Designing a minibinder against ribosomal protein L22

The target is 50S ribosomal protein L22 from an unclassified member of the Microgenomates group. Every structure and binding outcome here comes from computation, and none has been measured.

Target sequence: MTLIKARNKFVRMSPRKIRQLVDHVKALSPAMALSQLEFVPKAAALPLAKTIRQAIANASHNLKIDQKSLKFKEIFVDEGKAAKRADKSHGSRFDRGIIKKKNSHITVILESR

Starting design: MLEIIIHTIRVITLTALIKAVNDRMEWRRRHIGEYDEISEMLERMQHRLITMLFHHNAMLYELAQTNEFARRRYEAQAEPIRRIMRRIYG

The predicted pose of the binder on its target:
Amino acid sequence: MTLIKARNKFVRMSPRKIRQLVDHVKALSPAMALSQLEFVPKAAALPLAKTIRQAIANASHNLKIDQKSLKFKEIFVDEGKAAKRADKSHGSRFDRGIIKKKNSHITVILESR
Amino acid sequence: MLEIIIHTIRVITLTALIKAVNDRMEWRRRHIGEYDEISEMLERMQHRLITMLFHHNAMLYELAQTNEFARRRYEAQAEPIRRIMRRIYG
Repeated sequence: MTLIKARNKFVRMSPRKIRQLVDHVKALSPAMALSQLEFVPKAAALPLAKTIRQAIANASHNLKIDQKSLKFKEIFVDEGKAAKRADKSHGSRFDRGIIKKKNSHITVILESR
Repeated sequence: MLEIIIHTIRVITLTALIKAVNDRMEWRRRHIGEYDEISEMLERMQHRLITMLFHHNAMLYELAQTNEFARRRYEAQAEPIRRIMRRIYG
């Protein structure tokens, strides 16, 4: 059993929006998920699809695994505050003009059958 | 053959409905600004619509692997959605 990981950090979108789509794609094969996400008219579909595509590419390019044999092990979305980024610097100092723009980190873990 | 037409119509309809709900949610965000019970209802509605979309599109995708008519329908549906996605973030 081989695990393949890909991560898309600093996505300028709230985790809630991305997680809404994660629920729909977990049950699908990675290839099917990419195909289905093309038909979703939501902005969150793009970064999720990018992360999945990268994970498939990692498996096929680096490990020579057939992408049809891959399945999702785990997909999770973290909040950007774990990235120790500028939001604390700007928002903490004056409270005025606090930008409530959330960042997300998308992690896709695939497994080989 | 009738299955392909039915699934195609349903995918087109669901895509349009999802976009309409998304546009209403965006309108409310800009003009009302606060998250309320109607915002929750719209999100739940959209979640169910996406579930239905995935179901019908998966059926059509599987048919497209072996049926040329289904393949042409599947590919033709993707183009309008690409335009919508470009408009949303481009």

The starting design is a 90-residue minibinder with three helices. Helix 2 makes most of the contacts, running past the target's H24, M32, Q36 and F39, with the binder's F54 set among target H24, V25, L28, Q36 and V40. Helix 3 also covers target F39, and helix 1 rests on target P41. Each mutant is built from the running best, initially this design, and compared with it. Replacements always refer to the binder.

Mutant 1. In L53Q+E62V+R82I+I88V, the outgoing L53 lies against target F39 and V40, E62 meets target M32, R82 grazes target E38, and I88 has no regular partner. In a word, the prediction is worse. No reliable pose emerges. Polar glutamine may suit the greasy F39 and V40 surface poorly, though any of the replacements could contribute.

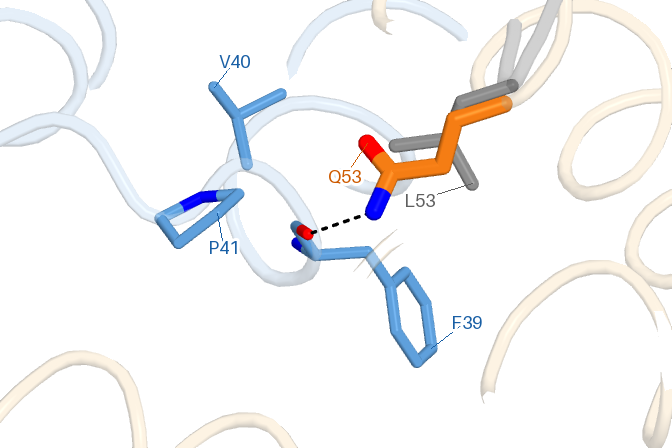
L53Q beside target F39, V40 and P41, with the old side chain gray, the new one orange and target residues blue. These views use one predicted model apiece and draw its polar contacts as dashes; only those that persist from model to model count as bonds in the text.

Mutant 2. I50V+N57S changes helix 2, where I50 leans on target H24, and N57 hydrogen-bonds to target Q36 while touching Q36 and F39. The running best is predicted to remain the better binder. The mutant cannot be placed with confidence. Both new side chains are shorter, so they plausibly fill the interface less well.

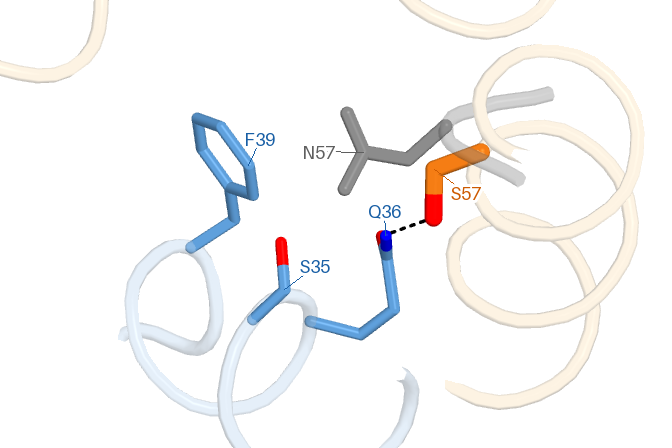
N57S near target S35, Q36 and F39.

Mutant 3. K19S+F54Y+N57F+A58T alters the central F54 and the hydrogen-bonding N57, along with K19, which brushes target P41, and A58, which brushes target M32 and Q36. The change is predicted to hurt binding, and the pose becomes uncertain. Phenylalanine at 57 cannot keep the hydrogen bond, and three enlarged side chains close together may crowd target Q36.

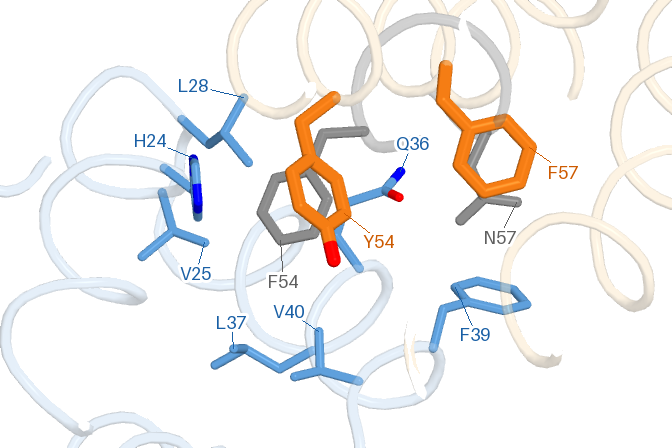
F54Y and N57F with target H24, L28, Q36, F39 and V40.

Mutant 4. I18Q+Q46E+H47Y+A58Q replaces I18 on target P41, Q46 with its hydrogen bond to target K42, H47 on target H24, and the small A58. The computed verdict is worse, with no dependable pose. Glutamate might seem a natural partner for lysine, but any benefit is hidden among the other replacements.

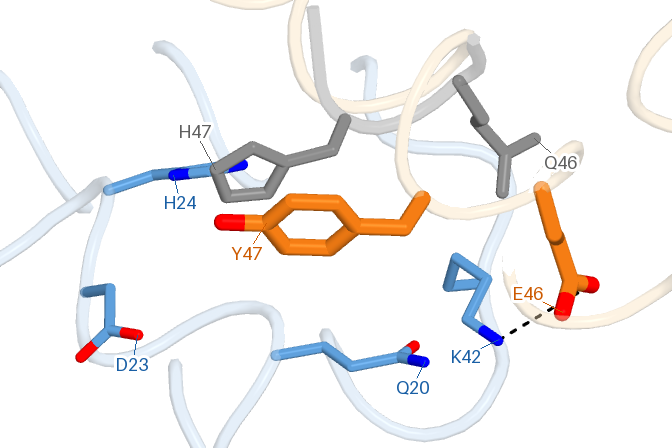
H47Y and Q46E with target Q20, D23, H24 and K42.

Mutant 5. In E62L+R82P, the original E62 contacts target M32, while R82 in helix 3 only just reaches target E38. The running best is expected to keep its lead. The model finds no convincing placement. Proline lacks the backbone hydrogen that a helix needs, so it may distort the helix covering target F39.

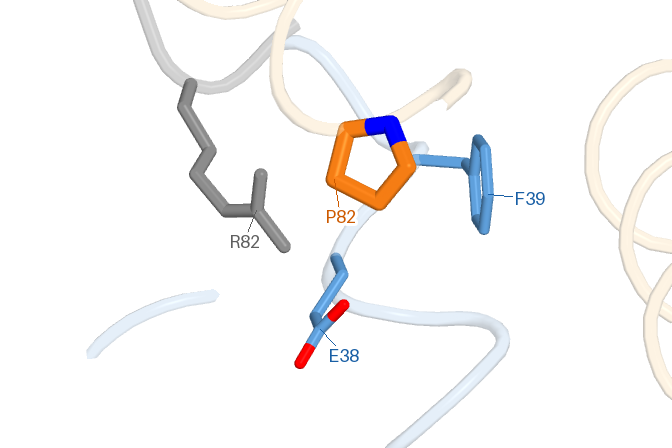
R82P, laid onto the earlier design's pose, near target E38 and F39.

Mutant 6. H55Y+Y61F changes H55, which makes no consistent target contact, and Y61, which lies over target M32 and S35. The change is predicted to be roughly neutral for binding. Y55 stays clear of the target and F61 keeps both partners, suggesting that the tyrosine hydroxyl adds little to what the ring provides. Neither replacement is carried forward at this point.

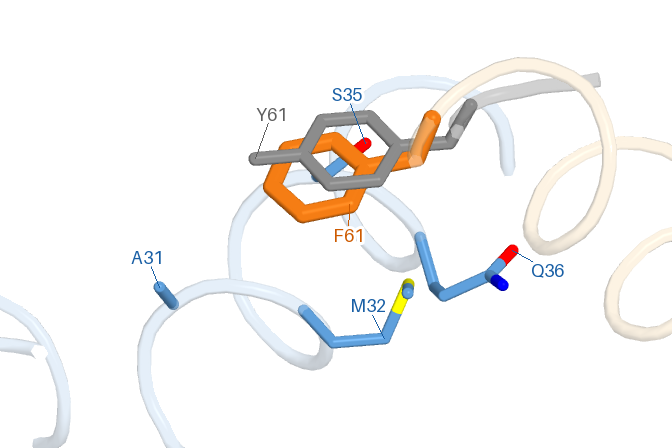
Y61F beside target A31, M32, S35 and Q36.

Mutant 7. Y35L+F54S+E62S+Y89I replaces F54 at the center and E62 on target M32, plus the binder's loop residue Y35 and its Y89, which skim target R16 and L46 respectively. The one-word forecast is worse. No trustworthy pose remains. The likeliest cause is serine at 54, which would leave a hollow where the ring meets target V25, L28 and V40.

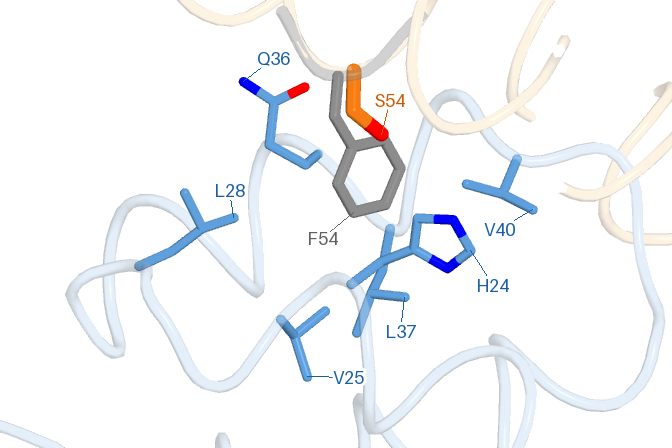
F54S, laid onto the earlier design's pose, with target H24, V25, L28, Q36 and V40.

Mutant 8. R24K+S39D+I50V+N57S revisits the binder's contacts with target H24, Q36 and F39, and also changes the binder's R24 and S39, neither a steady contact. The running best should still bind better, by prediction. Placement is again uncertain. Mutant 2 shows that I50V+N57S is enough for such a loss, and the additions do not rescue it.

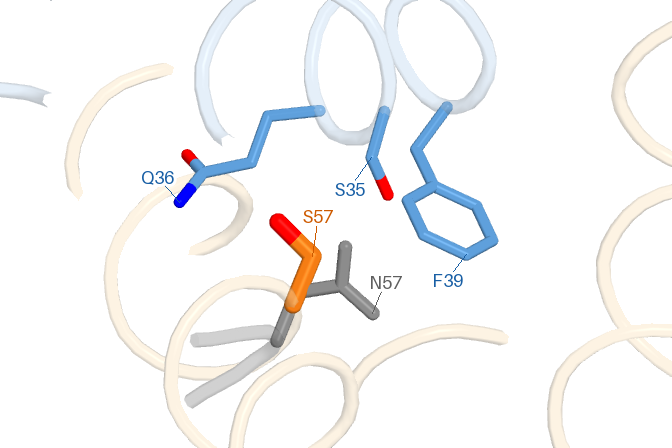
N57S with target S35, Q36 and F39.

Mutant 9. I50N+F54S+Y61M+Y74N reaches across the interface: I50 touches target H24, F54 fills the center, Y61 covers target M32 and S35, and Y74 hydrogen-bonds to target S35 and lies on target F39. The change is modelled as hurting binding, without a settled pose. Losing three aromatic rings at once probably removes too much packing surface.

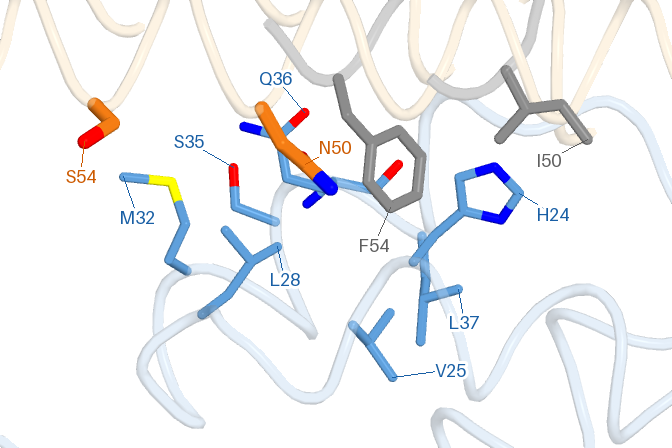
F54S and I50N, laid onto the earlier design's pose, with target H24, V25, L28 and Q36.

Mutant 10. I18A+E43M+Y74F+M85E changes I18 and M85, both against target P41, as well as E43, salt-bridged to target R16, and Y74, hydrogen-bonded to target S35. Summed up, the prediction is worse. There is no firm pose to inspect. A charge at 85 may be poorly suited to this nonpolar patch, but its effect cannot be separated from the rest.

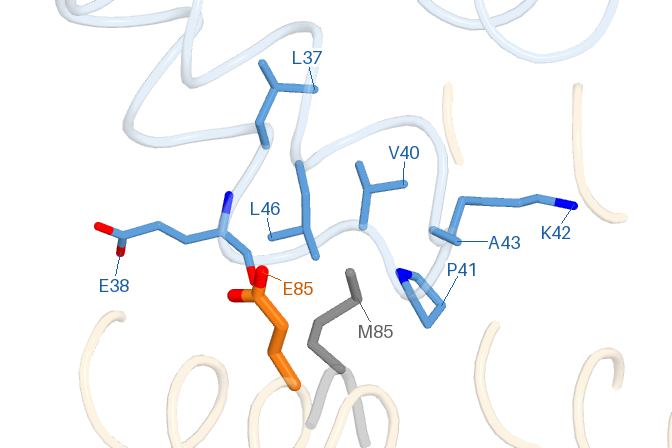
M85E near target E38, V40, P41 and K42.

Mutant 11. In N57D+A78V, the original N57 bonds to target Q36, and both original residues touch target F39. The running best is predicted to stay ahead, and the mutant docks unreliably. Aspartate keeps asparagine's shape but trades a hydrogen-bond donor for a charge, while valine may be too bulky for the spot alanine occupies.

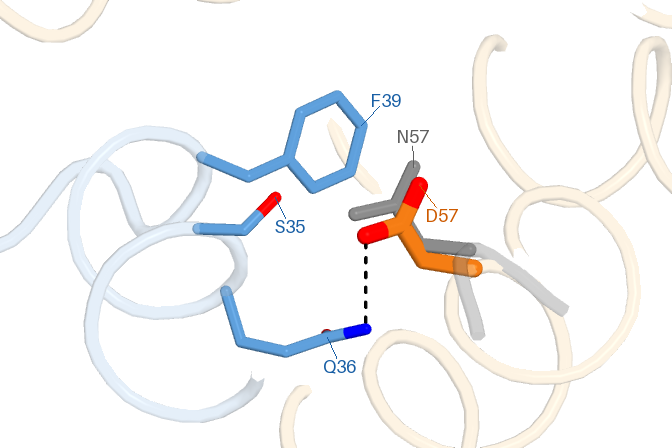
N57D beside target S35, Q36 and F39.

Mutant 12. Q46Y+I50L+Q77E+I81L replaces Q46, bonded to target K42, I50 on target H24, I81 on target F39, and Q77, which has no lasting contact. The change is expected to hurt binding. No clear pose results. Tyrosine may disrupt the K42 contact, and even leucine differs from isoleucine in shape, but the culprit is unresolved.

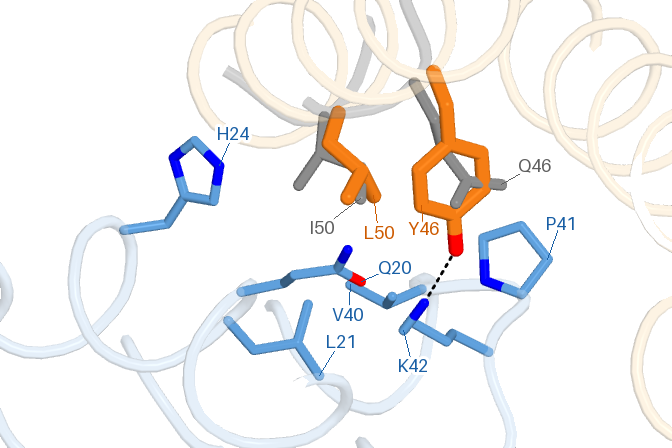
I50L and Q46Y with target L21, H24, V40 and K42.

Mutant 13. H55Y+M59Q+Y61F+L63Y changes Y61, over target M32 and S35, and three helix 2 residues without steady target contacts. In a word, the prediction is better, and all four replacements enter the running best. F61 keeps target M32, while Y55, Q59 and Y63 stay off the target. The binder's Y74 loses its bond to target S35, and its R29 approaches the like-charged target K17, so the contacts do not explain the gain. Since H55Y+Y61F was neutral, M59Q or L63Y presumably contributes, perhaps through the binder's own fold.

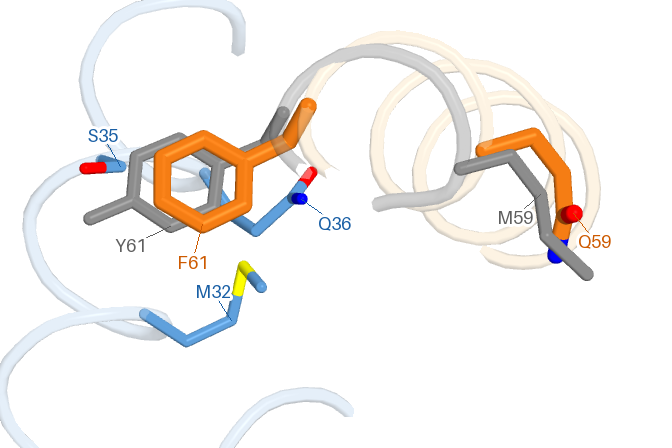
Y61F and M59Q with target M32, S35 and Q36.

Mutant 14. I50T+F61W+Y74L+M85G alters I50 on target H24, F61 on target M32, Y74 on target F39, and M85, now against target P41 and K42. The running best is predicted to be by far the better binder. The mutant has no credible pose. Glycine removes a side chain and tends to loosen helices, so together with Y74L it may undermine helix 3's hold.

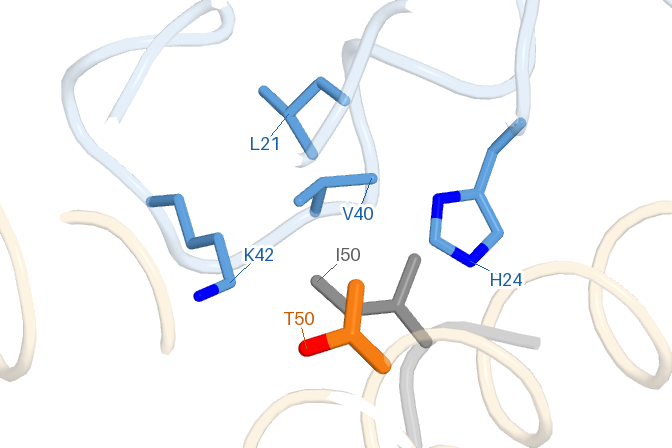
I50T near target L21, H24, V40 and K42.

Mutant 15. In Y35S+E62Q, the binder's Y35 currently rests on target R16, while E62 has no steady partner. The change is computed to be about neutral for binding. Neither new residue holds a contact, which suggests that the loop's touch on R16 is dispensable. The running best stays as it is.

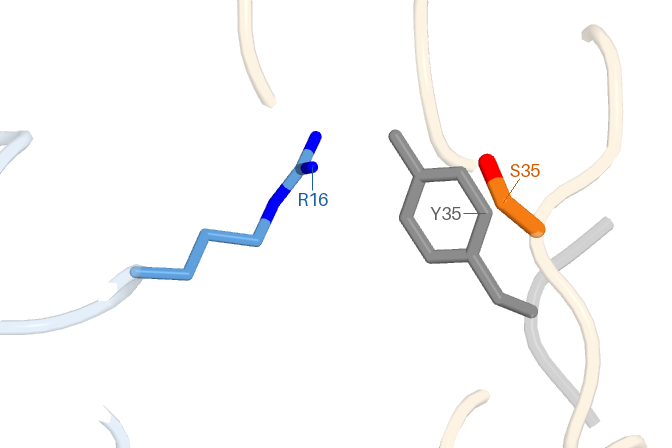
The binder's Y35S near target R16.

Mutant 16. K19R+A78S changes K19, now against target P41, and A78, against target F39. The forecast comes out worse, with the pose in doubt. Serine puts a polar group beside an aromatic ring and favors helices less than alanine does. Together with mutant 11, this hints that alanine fits well here, though neither mutant changes it alone.

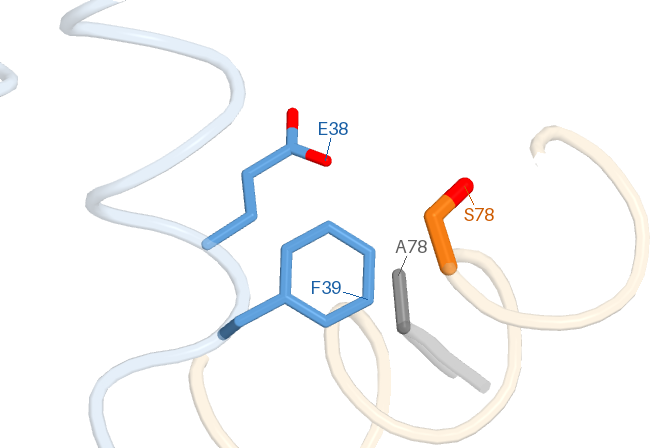
A78S beside target E38 and F39.

Mutant 17. T15I+I50V+N57S+F61Y replaces T15 on target P41, I50 on target H24, N57 at target Q36 and F39, and F61 on target M32. The running best is expected to remain the stronger binder. This time there is a pose to read: I15 and V50 keep their partners, the binder's Y61 and Y74 regain target S35, and T51 adds packing on target H24. S57 still hydrogen-bonds to target Q36 but no longer packs against it or F39. The binder's L53 also leaves F39, and K19 leaves P41. Thinner coverage of F39 may explain the loss, suggesting that the hydrogen bond alone is insufficient at 57.

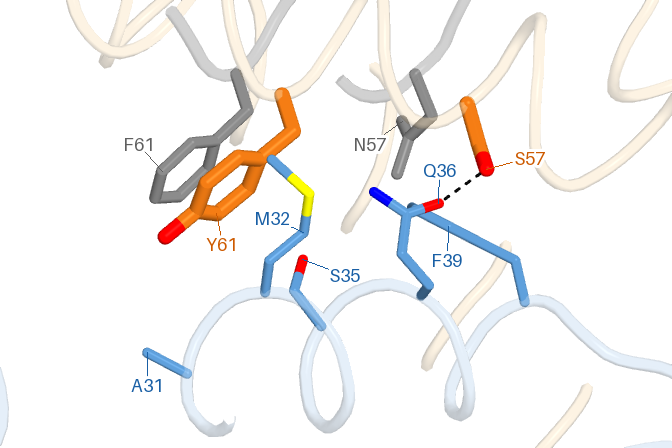
N57S and F61Y with target M32, S35, Q36 and F39.

Mutant 18. F54H+Y89K changes F54, nestled among target H24, V25, L28, Q36 and V40, and Y89, now on target A43. The change is predicted to hurt binding badly, and no secure pose is found. Histidine keeps a ring but is smaller and more polar, a likely mismatch for this largely hydrophobic site. Losing the ring at 89 may add to the damage.

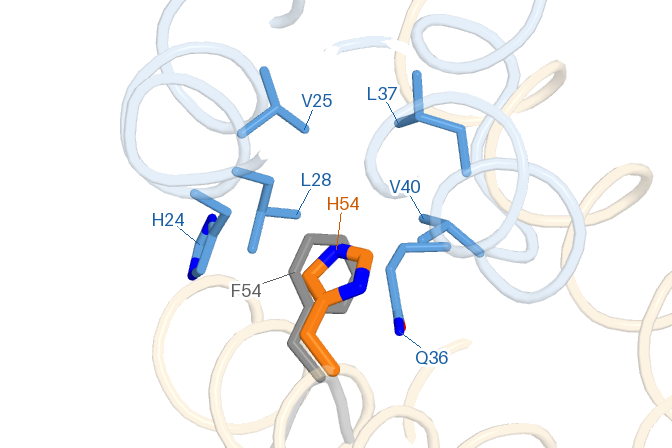
F54H, laid onto the earlier design's pose, with target H24, V25, L28, Q36 and V40.

Mutant 19. E43P+I50E replaces E43, salt-bridged to target R16, and I50, which leans on target H24. The prediction, in short, is far better, and both replacements join the running best. P43 makes no steady contact, while E50 both packs against and hydrogen-bonds to target H24. The pose shifts: the binder's H47 gains target Q20 and a hydrogen bond to target D23, while T15, I18 and K19 release target P41. Glutamate probably suits H24 because it offers a carbon stem for packing and a hydrogen-bond acceptor at the tip. Proline may help by reshaping helix 2, so neither replacement earns sole credit.

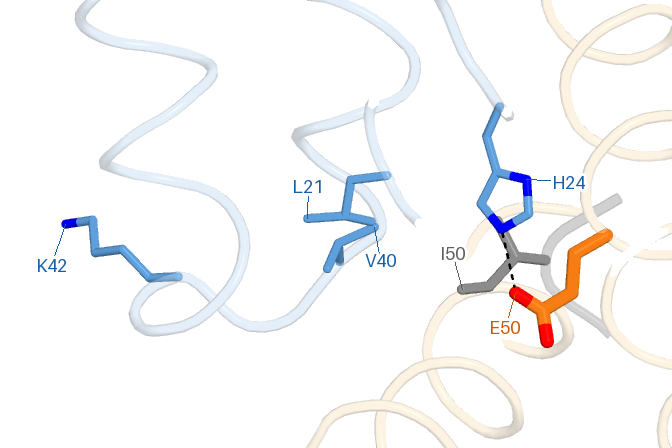
I50E with target L21, H24, V40 and K42.

The overall best is mutant 19, which differs from the start by E43P+I50E+H55Y+M59Q+Y61F+L63Y. It is predicted to bind far better than the starting design, through a confidently modelled interface formed by helices 2 and 3.

Final design: MLEIIIHTIRVITLTALIKAVNDRMEWRRRHIGEYDEISEMLPRMQHRLETMLFYHNAQLFEYAQTNEFARRRYEAQAEPIRRIMRRIYG

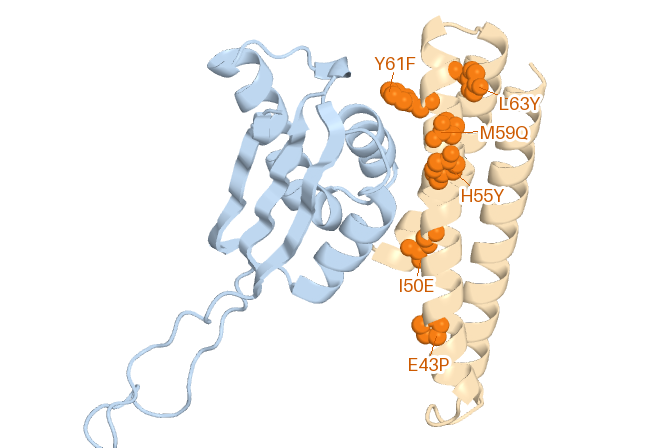
The whole final complex, with the target pale blue, the binder pale orange and the side chains that differ from the start as orange spheres.

The predictions favor a binder that surrounds target H24 with hydrogen-bonding partners, here E50, T51 and Y89, while H47 reaches target D23. Beside this polar cluster, they favor phenylalanine at 54 against target H24, Q36 and V40, and asparagine at 57 to both bond with and pack against target Q36. Small A58 fits against target L28, M32 and Q36, and an aromatic ring at 61 covers target M32 and S35. Target F39 is best served by broad, mostly nonpolar packing, supplied by Y74, A78, I81, R82 and M85, while R86 and Y89 cover target P41.

The predictions argue against smaller or more polar side chains at 54, shortening 50 and 57 together, and proline or glycine in the contacting stretch of helix 3, although these lessons all come from combined replacements. The salt bridge to target R16 and the helix 1 contacts with target P41 appear expendable when the binder engages H24 and F39 well.